# Side-chain recognition in a minibinder for pyridoxamine 5'-phosphate oxidase

The target is a bacterial pyridoxamine 5'-phosphate oxidase.

Target sequence: MVEKQIKHVLKKRDRLLASAKTLGISVLVYEENVPFADVGYAPFIRAEGCFYIYSSHLSSHIRALINGSEARFFLIEDEEKSTNIWARVRLKFSADVLELARDDQRFSSLCSQIGKVHGPVMEMIRNFEDFHLFEIHPRHGTLVTGFAQAFSVSGSAFELTEHLRMS

Starting minibinder sequence: SSAERRLRRAQAGVAVVKNRGRQFREFSRRKLREARRSARSSGESVDAALAAARAQLRSQGQFLVDFVLANADPDVLRLLRQQ

The two are predicted to dock like this:
């Protein structure tokens, strides 16, 4: 991979992270010891490399996060902005997930930041008892920016660690 | 039993939705009081300020309804429809 191609990959990564507004969430849940995959999404903000979501335990994927279920996270460029539907820029990653309690000193500030990004509904829901705030700290993932442009990434900055290819 | 646990979970979800109605009514009363006070302080029409606040509240109320429909478990929705 030449240096110009790496810079182009990083630019696509950064554009995806700057433009995305919702975070895809996949969880593994158990019902009577039988595993099921569940999926959902939440609006997010990103601050200091972590993702923050605020959502209701009416949603099963949120209840799964509260219970510490295995989870994976997903970002993909908008369909309208894709030049090739088969090769949309996308990022999936594992993370450490921490619920921030309402008495956490950061809770009010993060709620205000979410409201600045996603609008005034946040003022209404921030006091609803069924809503929970999560800090999602990325660990490892895969970034795809085009055909033959798949990379392992690491850490909250999603640094490229390996170009994934057959040989 | 697993059926009893599923019913209790669904009933808990219904309680969340009903409590949200109460919370929204309290939020609405507060927003209307704020709109009235602000209009009086600035010399603006109270009637116009209340009309604008009510329009925003209608939109926010619709969001809450839509959120429940999109996110609540099917069992919760079934119990809500029986009421």

Every structure here is a model, and every statement about binding rests on a computed assessment of the interface, not on measurement.

## Round 1: F63G

The F63G variant is likely to bind the target less avidly than the starting design, which serves as the template, the best design so far. Phe63, on the binder's second helix, rests against Val121 and Met124 in a helix of the target. Glycine has no side chain to offer these residues and keeps no lasting contact with the target.

The probable cost is the loss of buried nonpolar surface, although glycine's flexibility may also make the helix less stable. The template keeps Phe63.

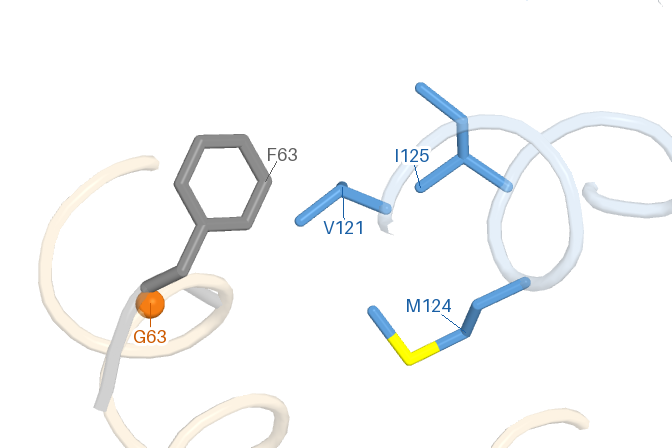
The F63G site beside target Val121, Met124 and Ile125, with the old side chain in gray, the new residue in orange and the target's residues in blue. Each close-up shows one of several predicted models, with close polar atoms joined by dashes; the description keeps to bonds found in a majority of the models.

## Round 2: K31Q

The replacement K31Q is predicted to be affinity-neutral. Lys31, on the binder's first helix, forms a salt bridge with Glu123 of the target, whereas the uncharged Gln31 finds no stable partner there.

The ion pair therefore seems to contribute little. This is common for salt bridges within reach of solvent, because water satisfies both charges nearly as well as they satisfy each other. The replacement is not carried forward.

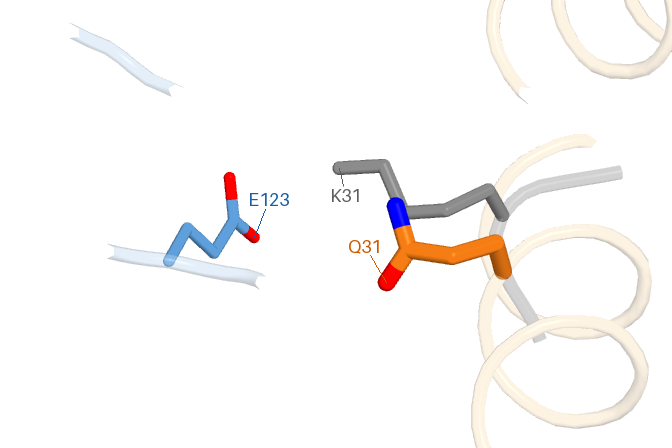
The binder's K31Q replacement, shown with target Glu123.

## Round 3: Q23H

Adding Q23H to the binder should make binding weaker. Gln23, on the first helix, lies against the target's Phe128. Histidine preserves that contact and also meets the neighboring Glu129, to which it forms a hydrogen bond. Next door, the binder's Arg22 gains a salt bridge with the same glutamate.

These added contacts do not explain the decline. One possibility is that a rigid ring adapts to this target loop less easily than a flexible glutamine. The template retains Gln23.

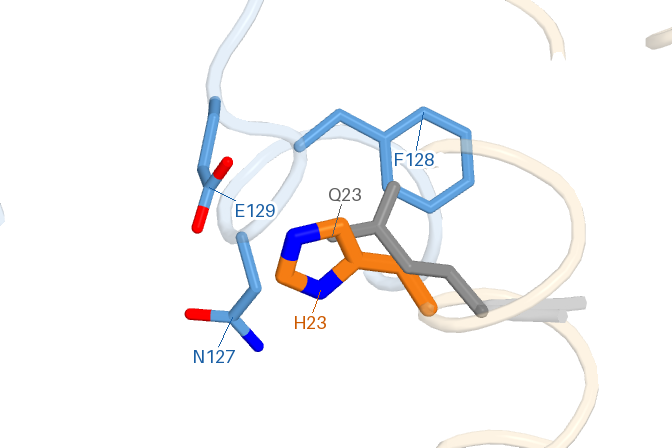
The Q23H replacement alongside Asn127, Phe128 and Glu129 of the target.

## Round 4: Q60F

Q60F likely makes the design a much tighter binder than the template. Gln60, on the second helix, contacts only Met124 of the target. Phenylalanine keeps that partner and extends across Pro120 and Val121.

Together these target residues form a nonpolar patch on a helix surface. A polar amide is a poor match for such a patch, while a broad aromatic ring can cover it and shield it from water, which plausibly accounts for the gain. The Q60F variant becomes the template.

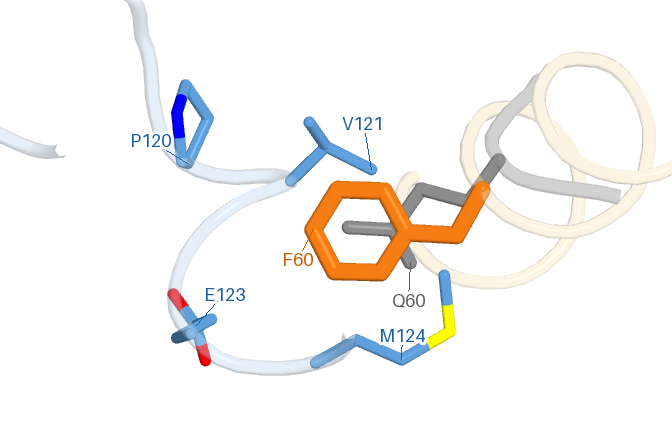
The Q60F replacement with target Pro120, Val121, Glu123 and Met124.

## Round 5: D73E

The D73E variant is likely to bind about as well as the template. Asp73 sits in a loop just beyond the binder's second helix and pairs with the target's Arg63. Glutamate is longer by one methylene group but forms the same salt bridge.

A loop and a long arginine side chain can probably absorb this small difference in reach. Since both variants are acidic, the comparison does not reveal how much the charge itself is worth. Asp73 stays.

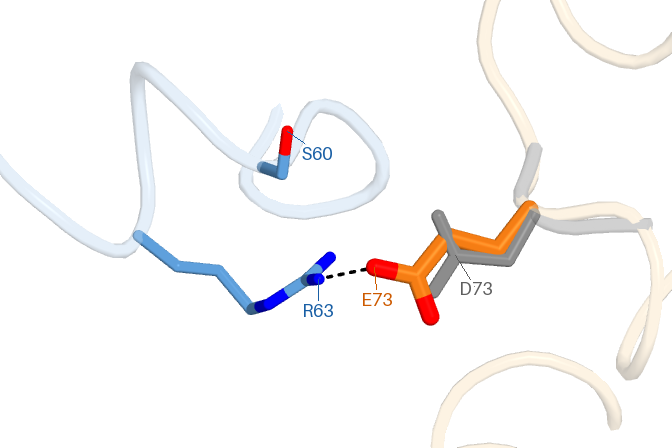
The D73E replacement near Ser60 and Arg63 of the target.

## Round 6: N19L

N19L is classed by the prediction as affinity-reducing. Neither the original asparagine nor the leucine at this position on the binder's first helix makes a persistent contact with the target, so the contacts leave the result unexplained.

In general, a hydrophobic side chain earns little unless it has a surface to bury itself against, and Leu19 finds none on the target. The template keeps Asn19.

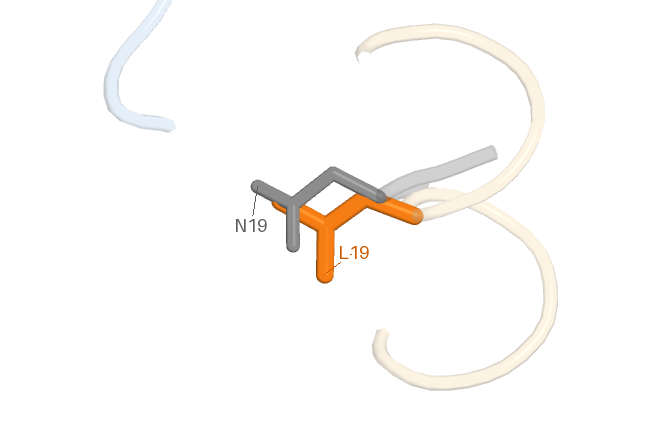
The N19L replacement on the binder, with no target residue close enough to be drawn.

## Round 7: R9D

Introducing R9D should make no appreciable difference to binding. Arg9, on the first helix, lies close to the target's Arg63, an arrangement of like charges. Aspartate reverses the binder's charge at this spot, but the short side chain only grazes Arg63. Meanwhile, the binder's Arg5 loses its salt bridge with target Glu32.

Relief of the repulsion and loss of the bridge may cancel, or both may be too weak to matter. The template is unchanged.

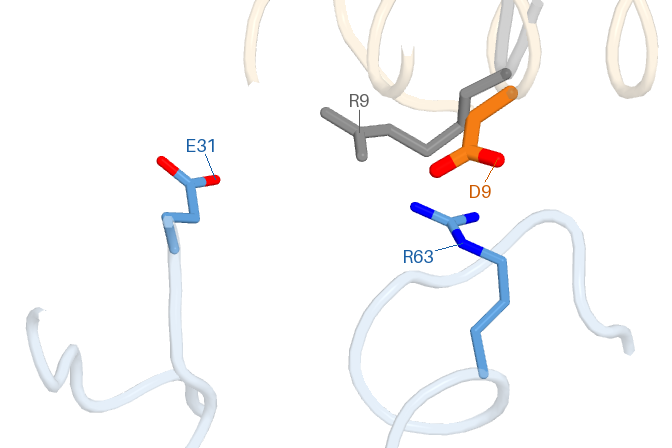
The R9D replacement with target Glu31 and Arg63.

## Round 8: F60I

F60I likely makes the design a much looser binder than the template. Where the binder's Phe60 spans Pro120, Val121 and Met124 of the target, isoleucine reaches only Met124. Farther along the second helix, the binder's Phe67 also loses contact with target Leu58.

Isoleucine is strongly hydrophobic, yet it has the same limited footprint as the original glutamine. The benefit of phenylalanine thus appears to depend on size and shape as well as nonpolar character. Phe60 is retained.

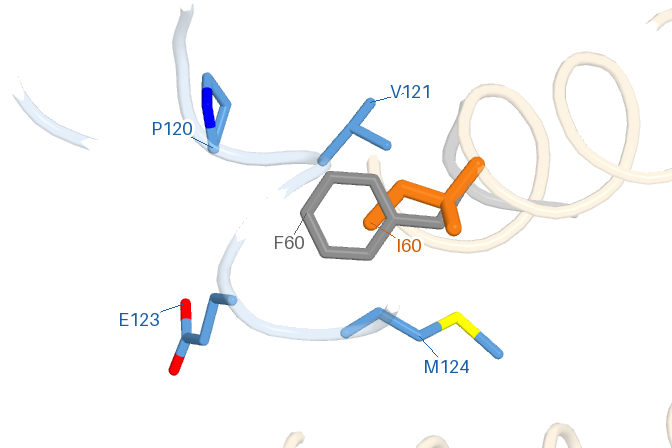
The F60I replacement beside Pro120, Val121, Glu123 and Met124 of the target.

## Round 9: F27L

The F27L variant is likely to bind far less avidly than the template. Phe27, on the first helix, lies across the target's Glu123 and Met124, while leucine touches only the methionine. The binder also loses the salt bridge from Lys31 to Glu123 and the contact of Leu64 with Met124.

Elsewhere, the binder's Asn19 gains a hydrogen bond to target Glu129, its Gln23 gains one to the backbone of target Asn127, and its Arg9 is no longer close to target Arg63. Such scattered changes suggest that the binder settles differently without the ring, and that the new polar contacts cannot make up for poorer packing. The template keeps Phe27.

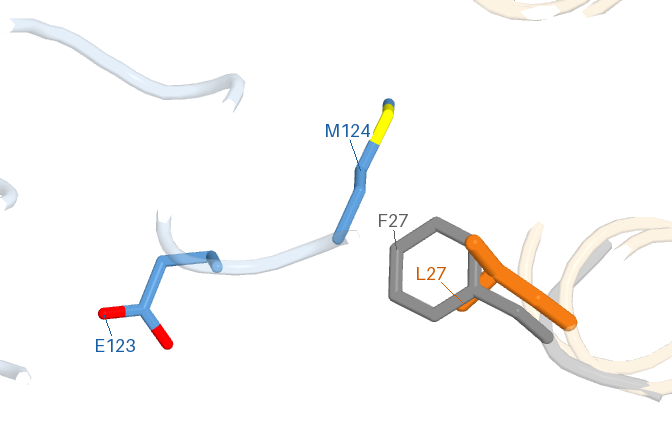
The F27L replacement with target Glu123 and Met124.

## Round 10: V17A

The prediction for V17A is reduced affinity. Val17, on the binder's first helix, nestles against Leu58 in a target loop. Alanine lacks the two methyl branches of valine and no longer holds that contact.

Even this modest hydrophobic pairing seems to matter, which points to Leu58 as a second nonpolar anchor apart from the patch around Met124. Val17 remains in the template.

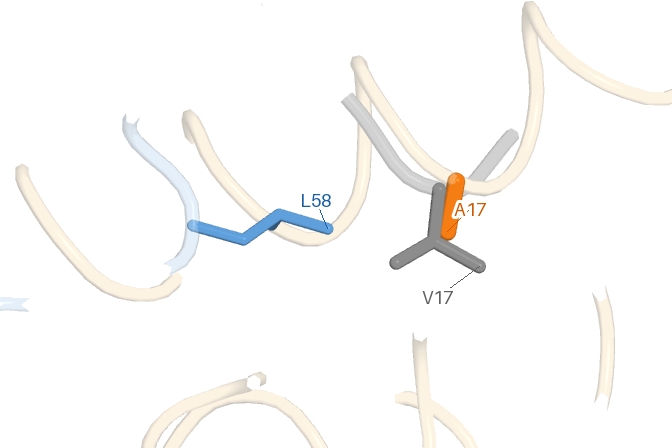
The V17A replacement next to Leu58 of the target.

## Round 11: N71L

Adding N71L to the binder should make binding much weaker. Asn71, at the end of the second helix, forms a hydrogen bond with the target's Ser59. Leucine is similar in size but has no polar group, and it merely brushes Leu58 and Ser59. The binder's Val17 also loses contact with Leu58, and its Asp73 loses the salt bridge to target Arg63.

The hydrogen bond may help hold this end of the binder in place, so that neighboring interactions slip without it. The replacement is discarded.

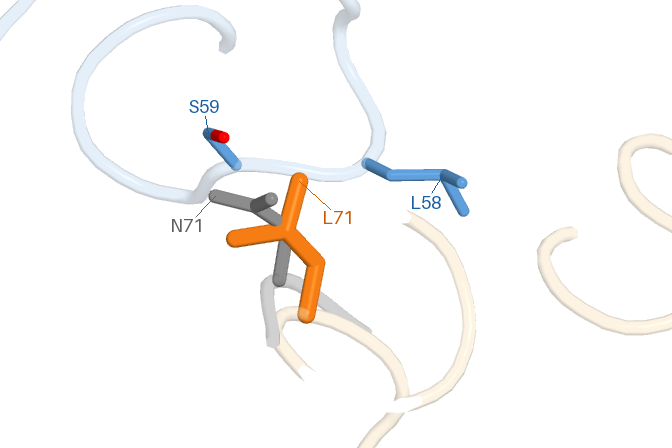
The N71L replacement with target Leu58 and Ser59.

## Round 12: N71H

With N71H, the binder is likely to be neither tighter nor looser than the template. Histidine has ring nitrogens that can stand in for the asparagine amide, and it maintains the hydrogen bond to the target's Ser59.

Taken with the leucine variant, this suggests that position 71 needs a hydrogen-bonding group and has some latitude in shape. With no predicted gain from histidine, the template keeps Asn71.

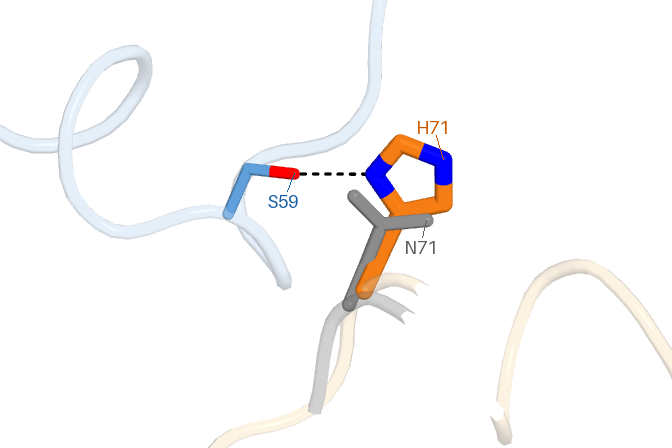
The N71H replacement beside Ser59 of the target.

## Round 13: Q23F

The Q23F variant is likely to bind much less avidly than the template. Like the glutamine it replaces, Phe23 of the binder lies against the target's Phe128. It gains no further partner, and the distant salt bridge between binder Arg5 and target Glu32 disappears.

The contacts do not account for so large a decline, since that bridge also vanishes with R9D at no apparent cost. Histidine and phenylalanine both fare worse than glutamine here, so a slender, flexible side chain may suit this loop better than a ring. Gln23 stays.

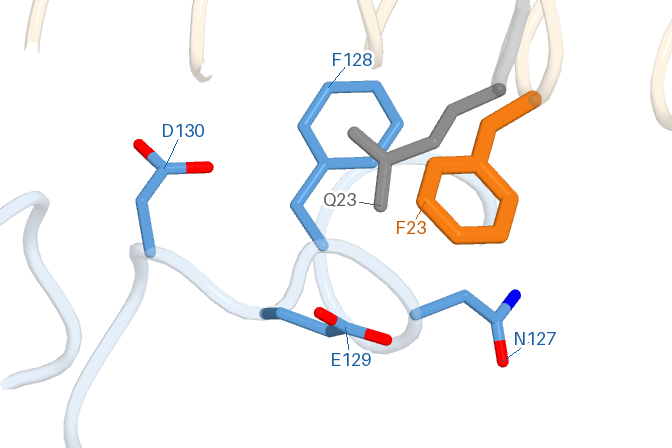
The Q23F replacement with target Asn127, Phe128, Glu129 and Asp130.

## Round 14: R20M

R20M is predicted to be strongly affinity-enhancing. Arg20, on the first helix, rests on the target's Phe128 and forms a salt bridge with Asp130. Methionine gives up the bridge but fits against both residues. Around it, the binder's Val16 now reaches target His57, its Asn19 hydrogen-bonds to target Glu129, and its Gln23 bonds to the backbone of that glutamate. The binder's Arg9 also ceases to sit near target Arg63.

A likely interpretation is that stripping water from arginine costs more here than the salt bridge repays. Methionine offers a long, pliable chain without that penalty and may let the helix seat more snugly against the loop. This variant becomes the template, carrying both Q60F and R20M.

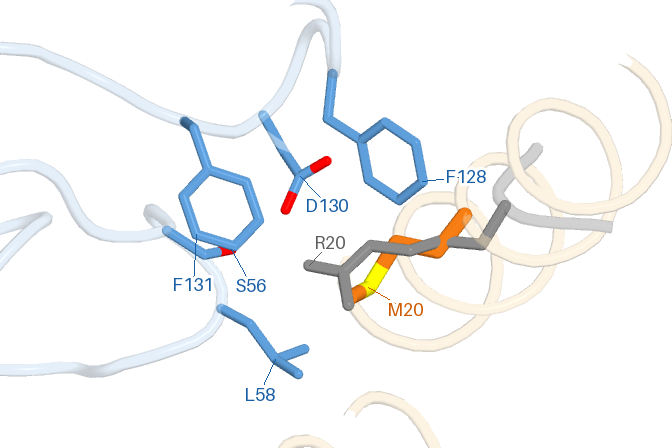
The R20M replacement among Ser56, Leu58, Phe128, Asp130 and Phe131 of the target.

## Round 15: L64I

Making the replacement L64I should leave binding essentially unchanged. Leu64, on the binder's second helix, contacts the target's Met124 and Phe128, and isoleucine does the same.

The two side chains share a volume and a hydrophobic character, and the site evidently tolerates their different branching. The template keeps Leu64.

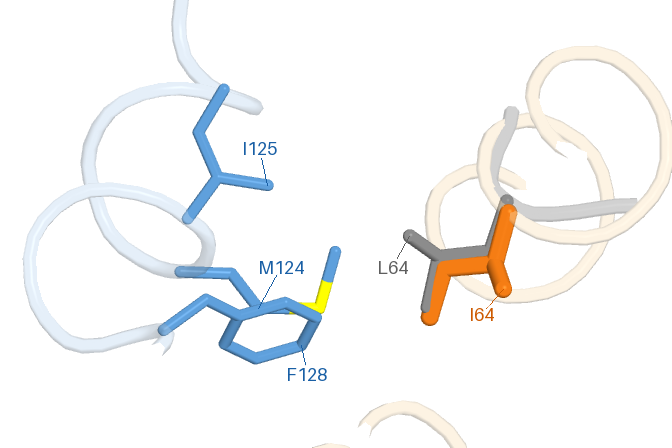
The L64I replacement with target Met124, Ile125 and Phe128.

## Round 16: R9E

R9E likely leaves the binder neither tighter nor looser than the template. In the present template, Arg9 on the first helix forms a salt bridge with the target's Glu31. Glutamate cannot make that pairing and has no regular contact with the target.

Both acidic replacements at position 9 have little predicted effect, which suggests that its charge is of minor importance. Arg9 is retained.

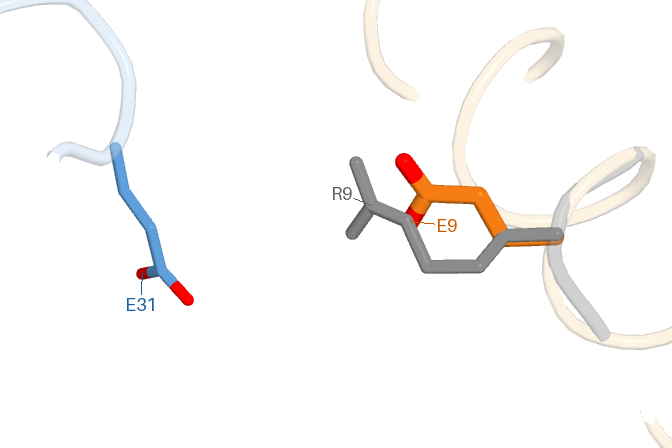
The R9E replacement near Glu31 of the target.

## The resulting design

The best design overall carries Q60F and R20M. It is predicted to bind far better than the starting design, and its interface is modelled with confidence.

Final sequence: SSAERRLRRAQAGVAVVKNMGRQFREFSRRKLREARRSARSSGESVDAALAAARAQLRSFGQFLVDFVLANADPDVLRLLRQQ

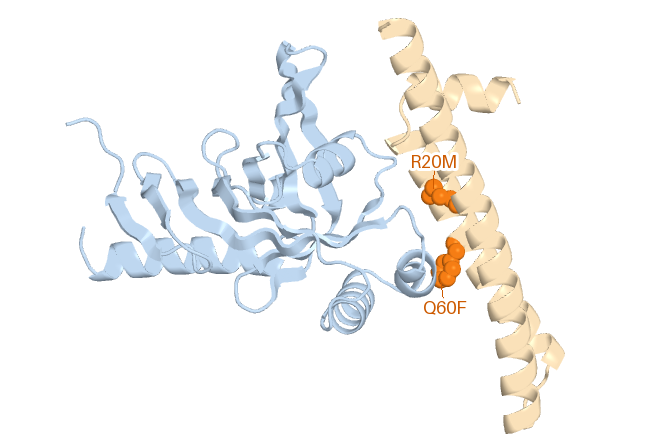
The whole final complex, with the target in pale blue, the binder in pale orange and the side chains that differ from the start as orange spheres.

## What the target wants from a binder

The predictions favor broad nonpolar coverage of the target helix bearing Pro120, Val121 and Met124. Binder positions 27, 60 and 63 do best with phenylalanine among the residues tried, and position 64 accepts leucine or isoleucine. Phe24 also contacts Met124 in the model, but its contribution is untested.

Along the target's loops, the predictions favor methionine over arginine at binder position 20, against Phe128 and Asp130, and valine over alanine at position 17, against Leu58. Position 71 calls for a hydrogen-bonding partner for Ser59, either asparagine or histidine, and position 23 prefers glutamine. Charge at binder positions 9 and 31 appears to matter little, and either acidic residue serves at 73.

The changes to avoid, on these predictions, are shrinking the side chains at 17, 27, 60 or 63, placing a ring at 23, and putting leucine at 19 or 71. Close nonpolar fit, supported by a well-placed hydrogen bond, appears to count for more on this surface than additional salt bridges.